Changing a minibinder step by step against a fly syntaxin-domain protein

The target was a syntaxin N-terminal domain-containing protein from Schizophora, a group of flies, and the sequence used may represent a single domain. Its site was a mostly helical surface, with hydrophobic side chains interspersed with polar and positively charged ones.

Target sequence: MFCAFVRRVCMQHAILIIEINSHVALFRDMLILVGQPRDCPELREKIRKLRRTCVETSKHMTHLIMTQLKRYVYLPFHF

Starting minibinder, 72 residues long: MSKEKRAIDKASRLGEAAMRLAKSPEQKKEARKLASDFLSAASKLSESDIEAYVQAHIKLLNFLQEVVDEKA

Computed backbone of the complex, before any changes:
């Protein structure tokens, strides 16, 4: 229980940070094109879709992490 | 570079984009606040701070979407 649970929560936390870093990089790369010759309706739609996906995914993963922490937070490590 | 240090770098770069795209004095003030908040949250990343980091990111993304939509 202890080792497997701790590893799972730590891995989920790390995955969330890594995914946000990836989304930020992609989002910024598209933002560079706004107001430039390649700025077009298709670019604007991609930006909208990426924002929506990032918001939904990050909220979902955060909820899963927090729910797991709330269910299994027994302070056995403080003893 | 660690994922935490990458988060700080990415937050800084997204904040720069927000300040560059903001036009009105109100948008510039909001861009500075949101960029500062996201960078601060990224600098404090820990398991207990993940919610704050995600919320600061979402707020900055929503602001950026509004600015991009306005420039249509």
């Amino acid at each position: 229980m202890f080792c497997a649970f701790v590893r799972r929560v730590c891995m989920q936390h790390a995955i969330l940070i890594i995914e946000i870093n990836s989304h930020v990089a992609l989002f910024r790369d598209m933002l560079i094109l706004v107001g430039q010759p390649r700025d077009c309706p298709e670019l604007r739609e991609k930006i909208r879709k990426l924002r929506r996906t990032c918001v939904e995914t990050s909220k979902h993963m955060t909820h899963l992490i927090m729910t797991q922490l709330k269910r299994y937070v027994y302070l056995p490590f403080h003893f | 570079m660690s994922k935490e240090k990458r988060a700080i770098d990415k937050a800084s770069r997204l904040g720069e984009a927000a300040m560059r795209l903001a036009k009105s004095p109100e948008q510039k003030k909001e861009a500075r606040k949101l960029a500062s908040d996201f960078l601060s949250a990224a600098s404090k990343l820990s398991e207990s701070d993940i919610e704050a980091y995600v919320q600061a990111h979402i707020k900055l993304l929503n602001f950026l979407q509004e600015v991009v939509d306005e420039k249509a």

All structures and binding outcomes described here were predicted by computer, and none was measured. The binder met the target mainly through its first and third helices and the loop preceding the third. Each step altered the current lead, meaning the best design up to that point, and its changes were carried forward only if the variant became the new lead.

The first step, p.Val68Ala, made the modelled interaction much weaker. Near the end of the binder's third helix, Val68 had rested against target Val34 and Arg44, with a backbone hydrogen bond to the arginine. The variant could not be placed reliably on the target. Alanine keeps the backbone but lacks valine's branches, so lost side-chain packing was the likely cause.

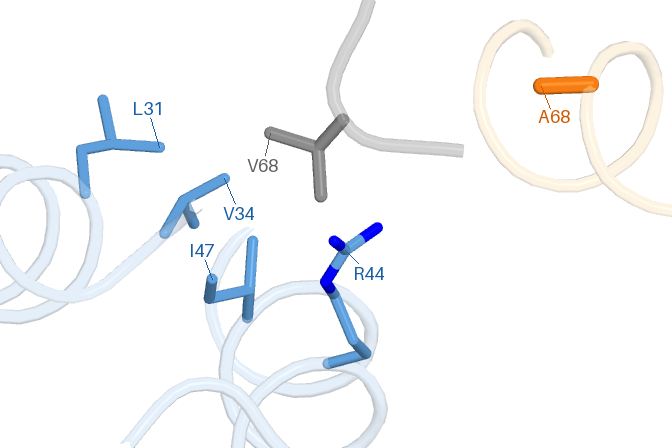
The p.Val68Ala variant laid onto the lead's pose, with the old side chain in gray, the new one in orange and target Leu31, Val34, Arg44 and Ile47 in blue. Each close-up shows one of several predicted models, with close polar atoms joined by dashes; the description keeps to bonds found in a majority of the models.

With p.Ala56Ser, the predicted effect was negative. Binder Ala56, also in the third helix, had no lasting contact with the target, and the variant's position was uncertain, so contacts did not explain the result. Serine favors helices less than alanine does and may have unsettled the binder's own fold.

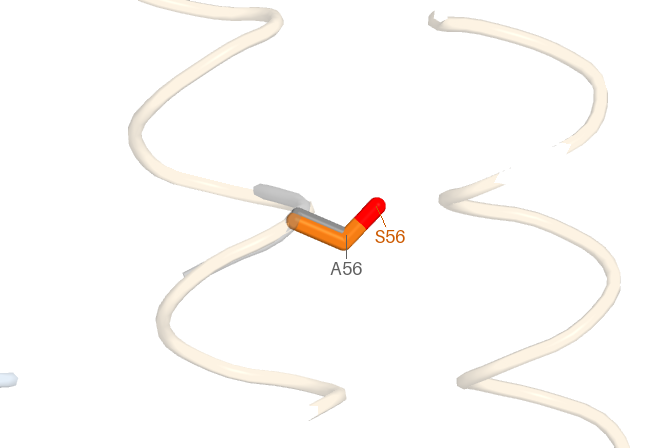
The p.Ala56Ser change, with no target residue near enough to be drawn.

Next came p.Phe38Tyr + p.Ile50Leu, and the modelled interaction got much stronger. Early in the binder's third helix, Ile50 had lain against target His13, Leu16 and Ile17. Leucine kept His13 and Leu16 but exchanged Ile17 for Ile65 and Met66, perhaps because branching farther from the backbone helped it span the target's helices. In the binder's second helix, Phe38 had grazed target Val24, and tyrosine grazed Ile20 as well. Elsewhere, binder Glu51, His57 and Leu61 lost their respective contacts with target Thr62, Val24 and Cys54. Neither change could be credited alone, and both entered the current lead.

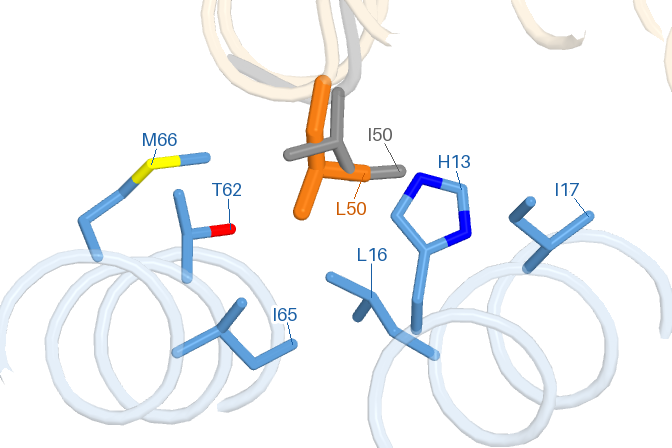
The p.Ile50Leu change among target His13, Leu16, Ile17, Thr62, Ile65 and Met66.

The pair p.Leu45Asp + p.Asp69Asn had a strongly negative predicted effect. Binder Leu45, in the loop, had covered target Ile17, while Asp69 in the third helix had formed a salt bridge with target Arg48. No dependable arrangement emerged for the variant. Putting a charge beside a hydrophobic residue and neutralizing a salt bridge could each have been costly.

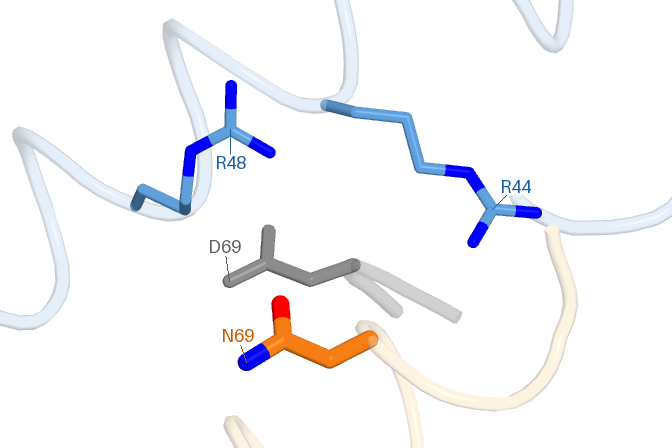
The p.Asp69Asn change beside target Arg44 and Arg48.

After p.Tyr53Met + p.Val68Phe, the modelled interaction was far weaker. In the binder's third helix, Tyr53 had leaned on target Ile20, and Val68 had fitted against target Val34 and Arg44. The new contacts could not be established. Methionine gave up a broad ring, and phenylalanine may have been too bulky for valine's place, but the effects could not be separated.

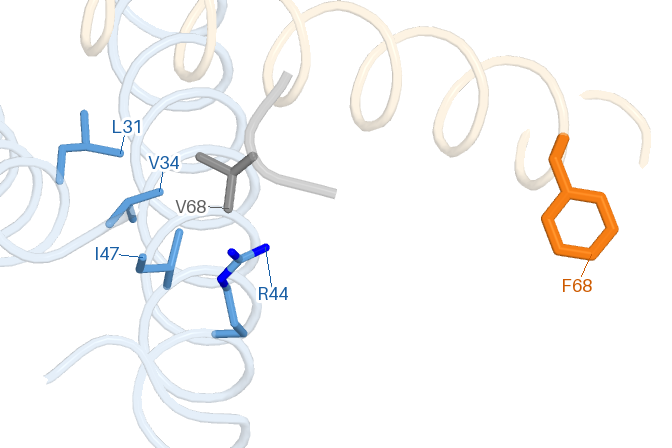
The p.Val68Phe change overlaid on the lead's pose, with target Leu31, Val34, Arg44 and Ile47.

The single change p.Gln65Lys weakened the modelled interaction greatly. Gln65, in the binder's third helix, had sat against target Arg48 and Arg51. The variant had no clear placement, but repulsion was a plausible reason: a neutral amide can lie comfortably beside arginines, whereas lysine brings another positive charge.

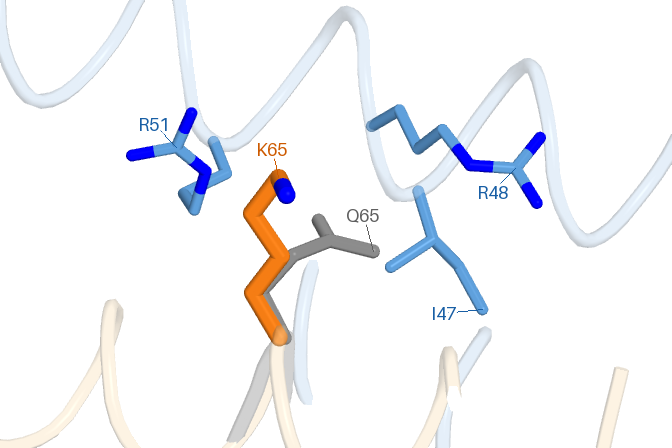
The p.Gln65Lys change superimposed on the lead's pose, near target Ile47, Arg48 and Arg51.

For p.Ala7Leu + p.Arg13Gly, both in the binder's first helix, the predicted effect was sharply negative. Ala7 had brushed target Ile17 and Asn21, and Arg13 had lain along target Arg28 despite their like charges. How the variant would sit was unresolved. Any relief from repulsion may have been outweighed by lost packing, by glycine loosening the helix or by leucine crowding the interface.

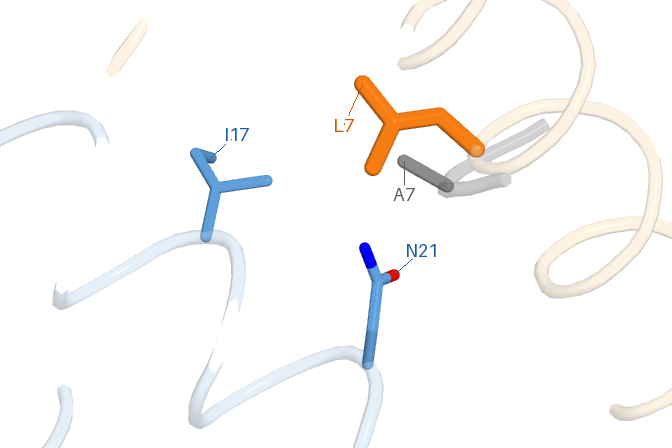
The p.Ala7Leu change next to target Ile17 and Asn21.

Combining p.Arg20Gln + p.Tyr38Met left the modelled interaction much weaker. Arg20, in the binder's first helix, had only skimmed target Leu31 and Ile32, as binder Tyr38 had skimmed target Ile20 and Val24. The variant yielded no trustworthy complex, and such light contacts did little to explain so large a loss.

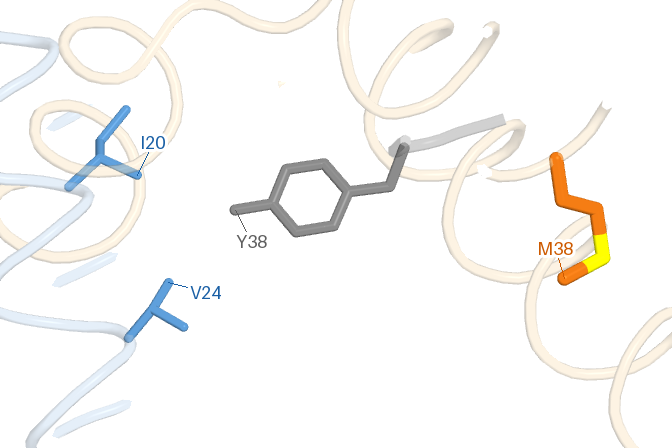
The p.Tyr38Met change laid onto the lead's pose, with target Ile20 and Val24.

A step with p.Leu14Ile + p.Glu51Leu produced a large negative predicted effect. Leu14, in the binder's first helix, had pressed on target Val24, and Glu51, in its third, on target Met66. Neither replacement could be located with confidence. Isoleucine branches closer to the backbone and may have fitted poorly, or the loss of glutamate's charge may have mattered.

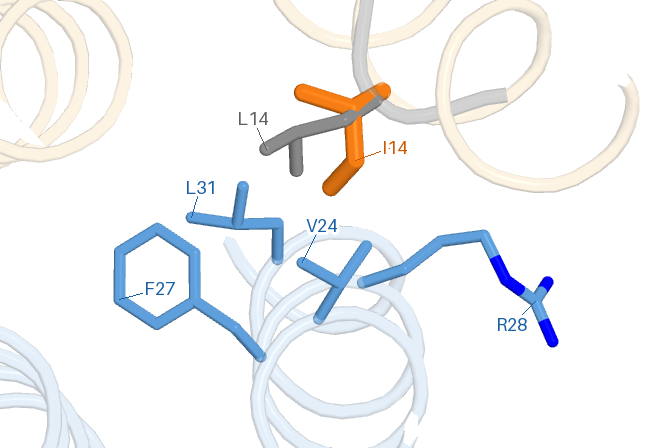
The p.Leu14Ile change facing target Val24, Phe27, Arg28 and Leu31.

On its own, p.Leu21Met made the modelled interaction weaker. At this position in the binder's first helix, both residues met target Leu31 and Val34, so the contacts offered no explanation. One possibility was that the more flexible methionine paid a higher price for being held still.

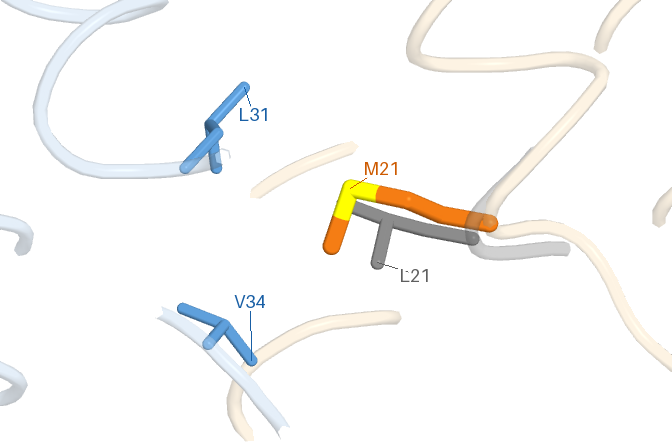
The p.Leu21Met change alongside target Leu31 and Val34.

With p.Lys71Met, the modelled interaction stayed about the same. At the tip of the binder's third helix, Lys71 had been in marginal contact with target Val34, Gly35 and Arg44. Methionine settled against Val34, and both it and binder Ala72 made backbone hydrogen bonds to Arg44. Helix ends often fray, which may be why these additions counted for little. The lead kept its lysine.

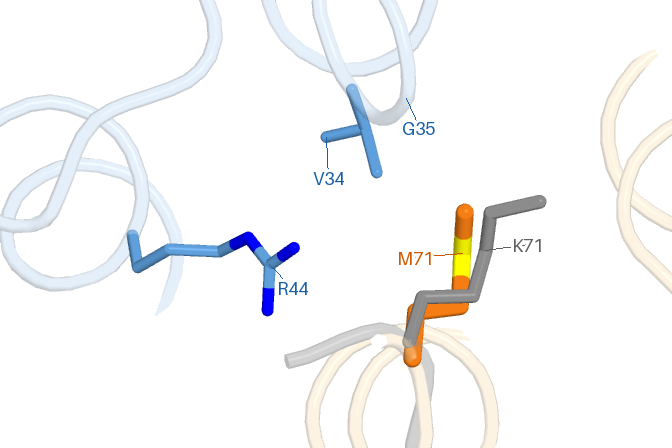
The p.Lys71Met change near target Val34, Gly35 and Arg44.

The predicted effect of p.Leu21Asp + p.Leu50Glu was heavily negative. Binder Leu21 had engaged target Leu31 and Val34, and binder Leu50 had nestled among target His13, Leu16, Ile65 and Met66. The variant found no well-defined position. Both changes brought carboxylates to largely nonpolar patches, where shedding water would probably have gone uncompensated.

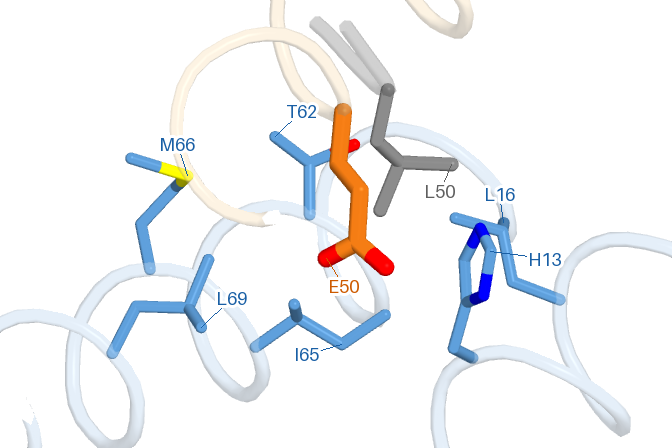
The p.Leu50Glu change amid target His13, Leu16, Thr62, Ile65, Met66 and Leu69.

Introducing p.Leu64Trp + p.Ala72Glu made the modelled interaction far weaker. Leu64, in the binder's third helix, had fitted against target Phe27 and Leu31, while the terminal Ala72 had hardly reached target Arg44. The variant's geometry was too uncertain to interpret. Tryptophan may have overfilled leucine's space, though a contribution from the glutamate could not be excluded.

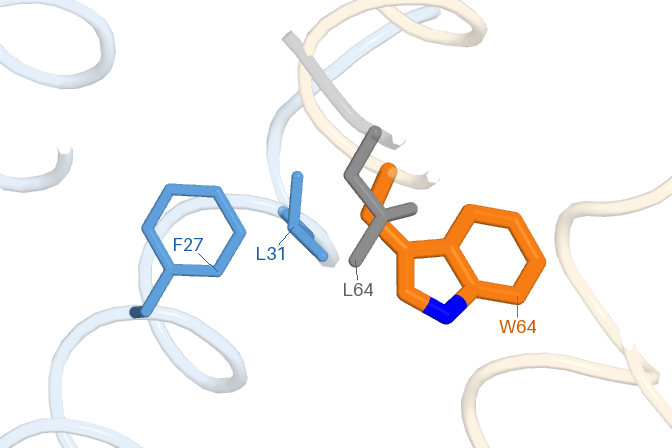
The p.Leu64Trp change beside target Phe27 and Leu31.

The charge reversal p.Glu51Lys had a strongly negative predicted effect. Binder Glu51 had rested on target Met66, but lysine only brushed it, and neighboring binder Leu50 lost its own contact with Met66. The loss may therefore have come from looser local packing, perhaps compounded by adding positive charge opposite an already basic target.

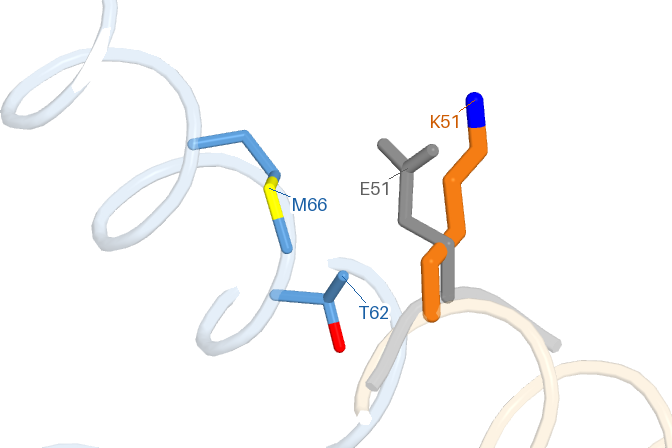
The p.Glu51Lys change with target Thr62 and Met66.

Following p.Tyr38Leu, the modelled interaction became much weaker. Binder Tyr38 had made only glancing contact with target Ile20 and Val24, yet the leucine variant had no reliable placement. Because phenylalanine and tyrosine both supported a defined complex, while leucine and the earlier methionine-containing pair did not, an aromatic ring here may have braced the binder's helices.

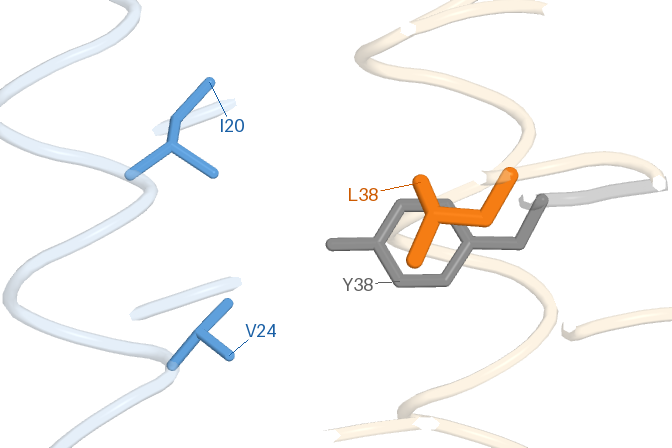
The p.Tyr38Leu change near target Ile20 and Val24.

For p.Lys10Thr, the predicted effect was strongly positive. In the binder's first helix, Lys10 had lain across target Asn21 and Val24. Threonine kept both, reached target Ile20 and formed a hydrogen bond with Asn21. Nearby, binder Arg6 gained packing against target Ile17 and Ile18, while binder Lys3 picked up target His13 and gave up Ile18 and its backbone hydrogen bond to Asn21. A shorter, uncharged residue probably suited this largely hydrophobic patch better. Thr10 joined the current lead.

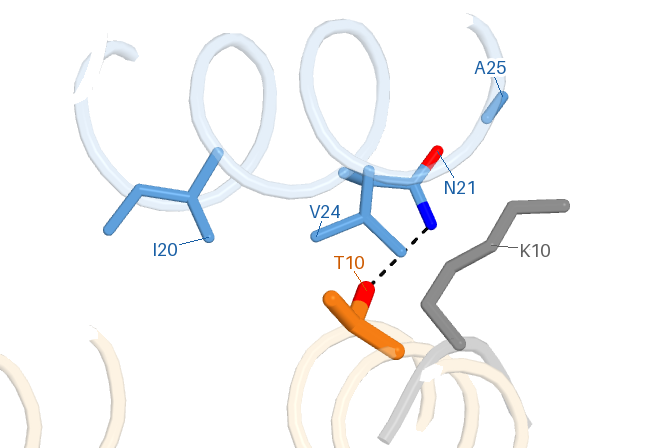
The p.Lys10Thr change facing target Ile20, Asn21, Val24 and Ala25.

Together, p.Lys3Ile + p.Thr10Leu left the modelled interaction essentially unchanged. Early in the binder's first helix, Ile3 kept target Ala14 and Ile17, traded His13 for Ile18 and made a backbone hydrogen bond to Asn21. Binder Leu10 kept target Asn21 and Val24 and added Ala25, but lost Ile20 and threonine's hydrogen bond. Binder Arg6 lost its packing, while binder Leu21 and Leu61 gained target Val34 and Cys54, respectively. Removing lysine from position 10 may thus have mattered more than the hydrogen bond, although Ile3 could have compensated. Neither change was kept.

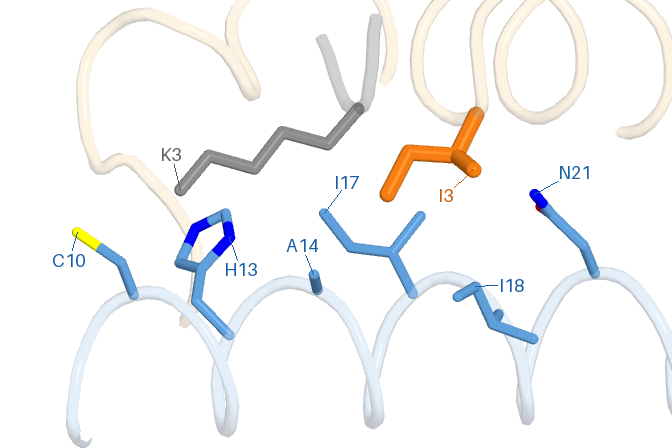
The p.Lys3Ile change among target Cys10, His13, Ala14, Ile17, Ile18 and Asn21.

With p.Leu21Phe + p.Val54Leu, the modelled interaction got far weaker. In the current lead, Leu21 had contacted target Leu31, and Val54, in the third helix, had sat against target Ser58. No convincing complex was obtained for the variant. Both changes kept hydrophobic character but added bulk, suggesting crowding at one or both positions.

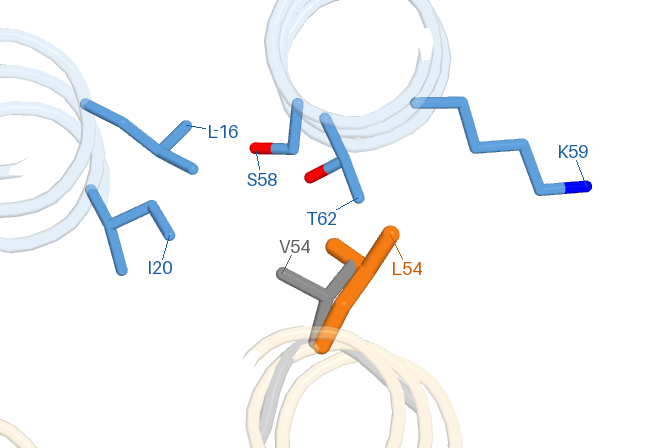
The p.Val54Leu change with target Leu16, Ile20, Ser58, Lys59 and Thr62.

The step p.Tyr53Asn + p.Gln65Arg had a large negative predicted effect. Binder Tyr53 had covered target Ile17 and Ile20, and binder Gln65 had adjoined target Arg48 and Arg51. The variant's contacts remained undetermined. Asparagine offered much less nonpolar surface, and arginine, like lysine before it, may have been repelled, so either change could have been responsible.

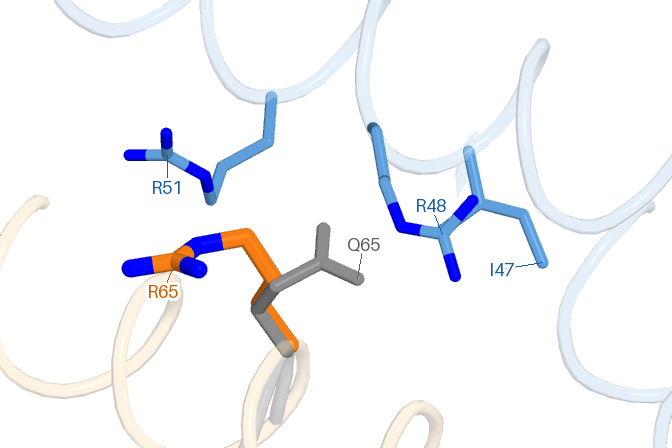
The p.Gln65Arg change overlaid on the lead's pose, beside target Ile47, Arg48 and Arg51.

The best design overall carried p.Lys10Thr + p.Phe38Tyr + p.Ile50Leu. Its modelled interaction was much stronger than that of the starting design, and its interface was predicted with confidence.

Final sequence: MSKEKRAIDTASRLGEAAMRLAKSPEQKKEARKLASDYLSAASKLSESDLEAYVQAHIKLLNFLQEVVDEKA

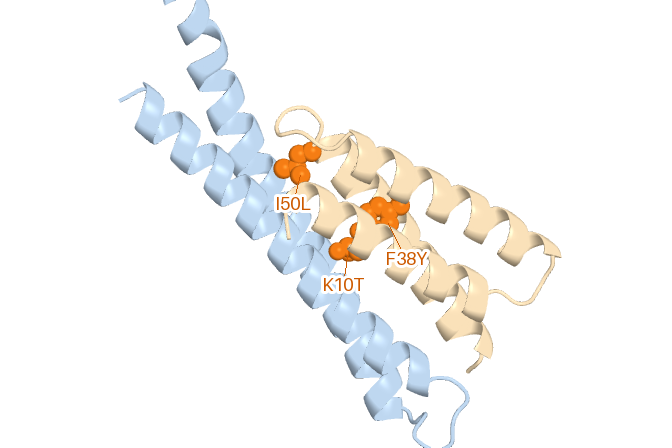
The whole final complex, with the target in pale blue, the binder in pale orange and the side chains that differ from the start as orange spheres.

Taken together, the predictions favored moderately sized hydrophobic residues along the binder's third helix: Leu50 against target Leu16, Ile65 and Met66, Val54 against Ser58, Leu61 and Leu64 against Phe27, and Val68 against Val34 and Arg44. Opposite target Arg48 and Arg51, the favored design had neutral polar or acidic residues, namely Asn62, Gln65 and Asp69. In the binder's first helix, the predictions favored an uncharged residue at position 10, facing target Asn21 and Val24, and leucine over methionine at 21. They also favored an aromatic ring at binder position 38, and possibly at 53, which was changed only in pairs.

The clearest things to avoid in the binder, according to the predictions, were lysine at 51 or 65, leucine at 38, alanine at 68 and, less severely, serine at 56. With less certainty about individual positions, the paired changes also argued against placing acids on the target's hydrophobic patches and against enlarging side chains that already fitted them.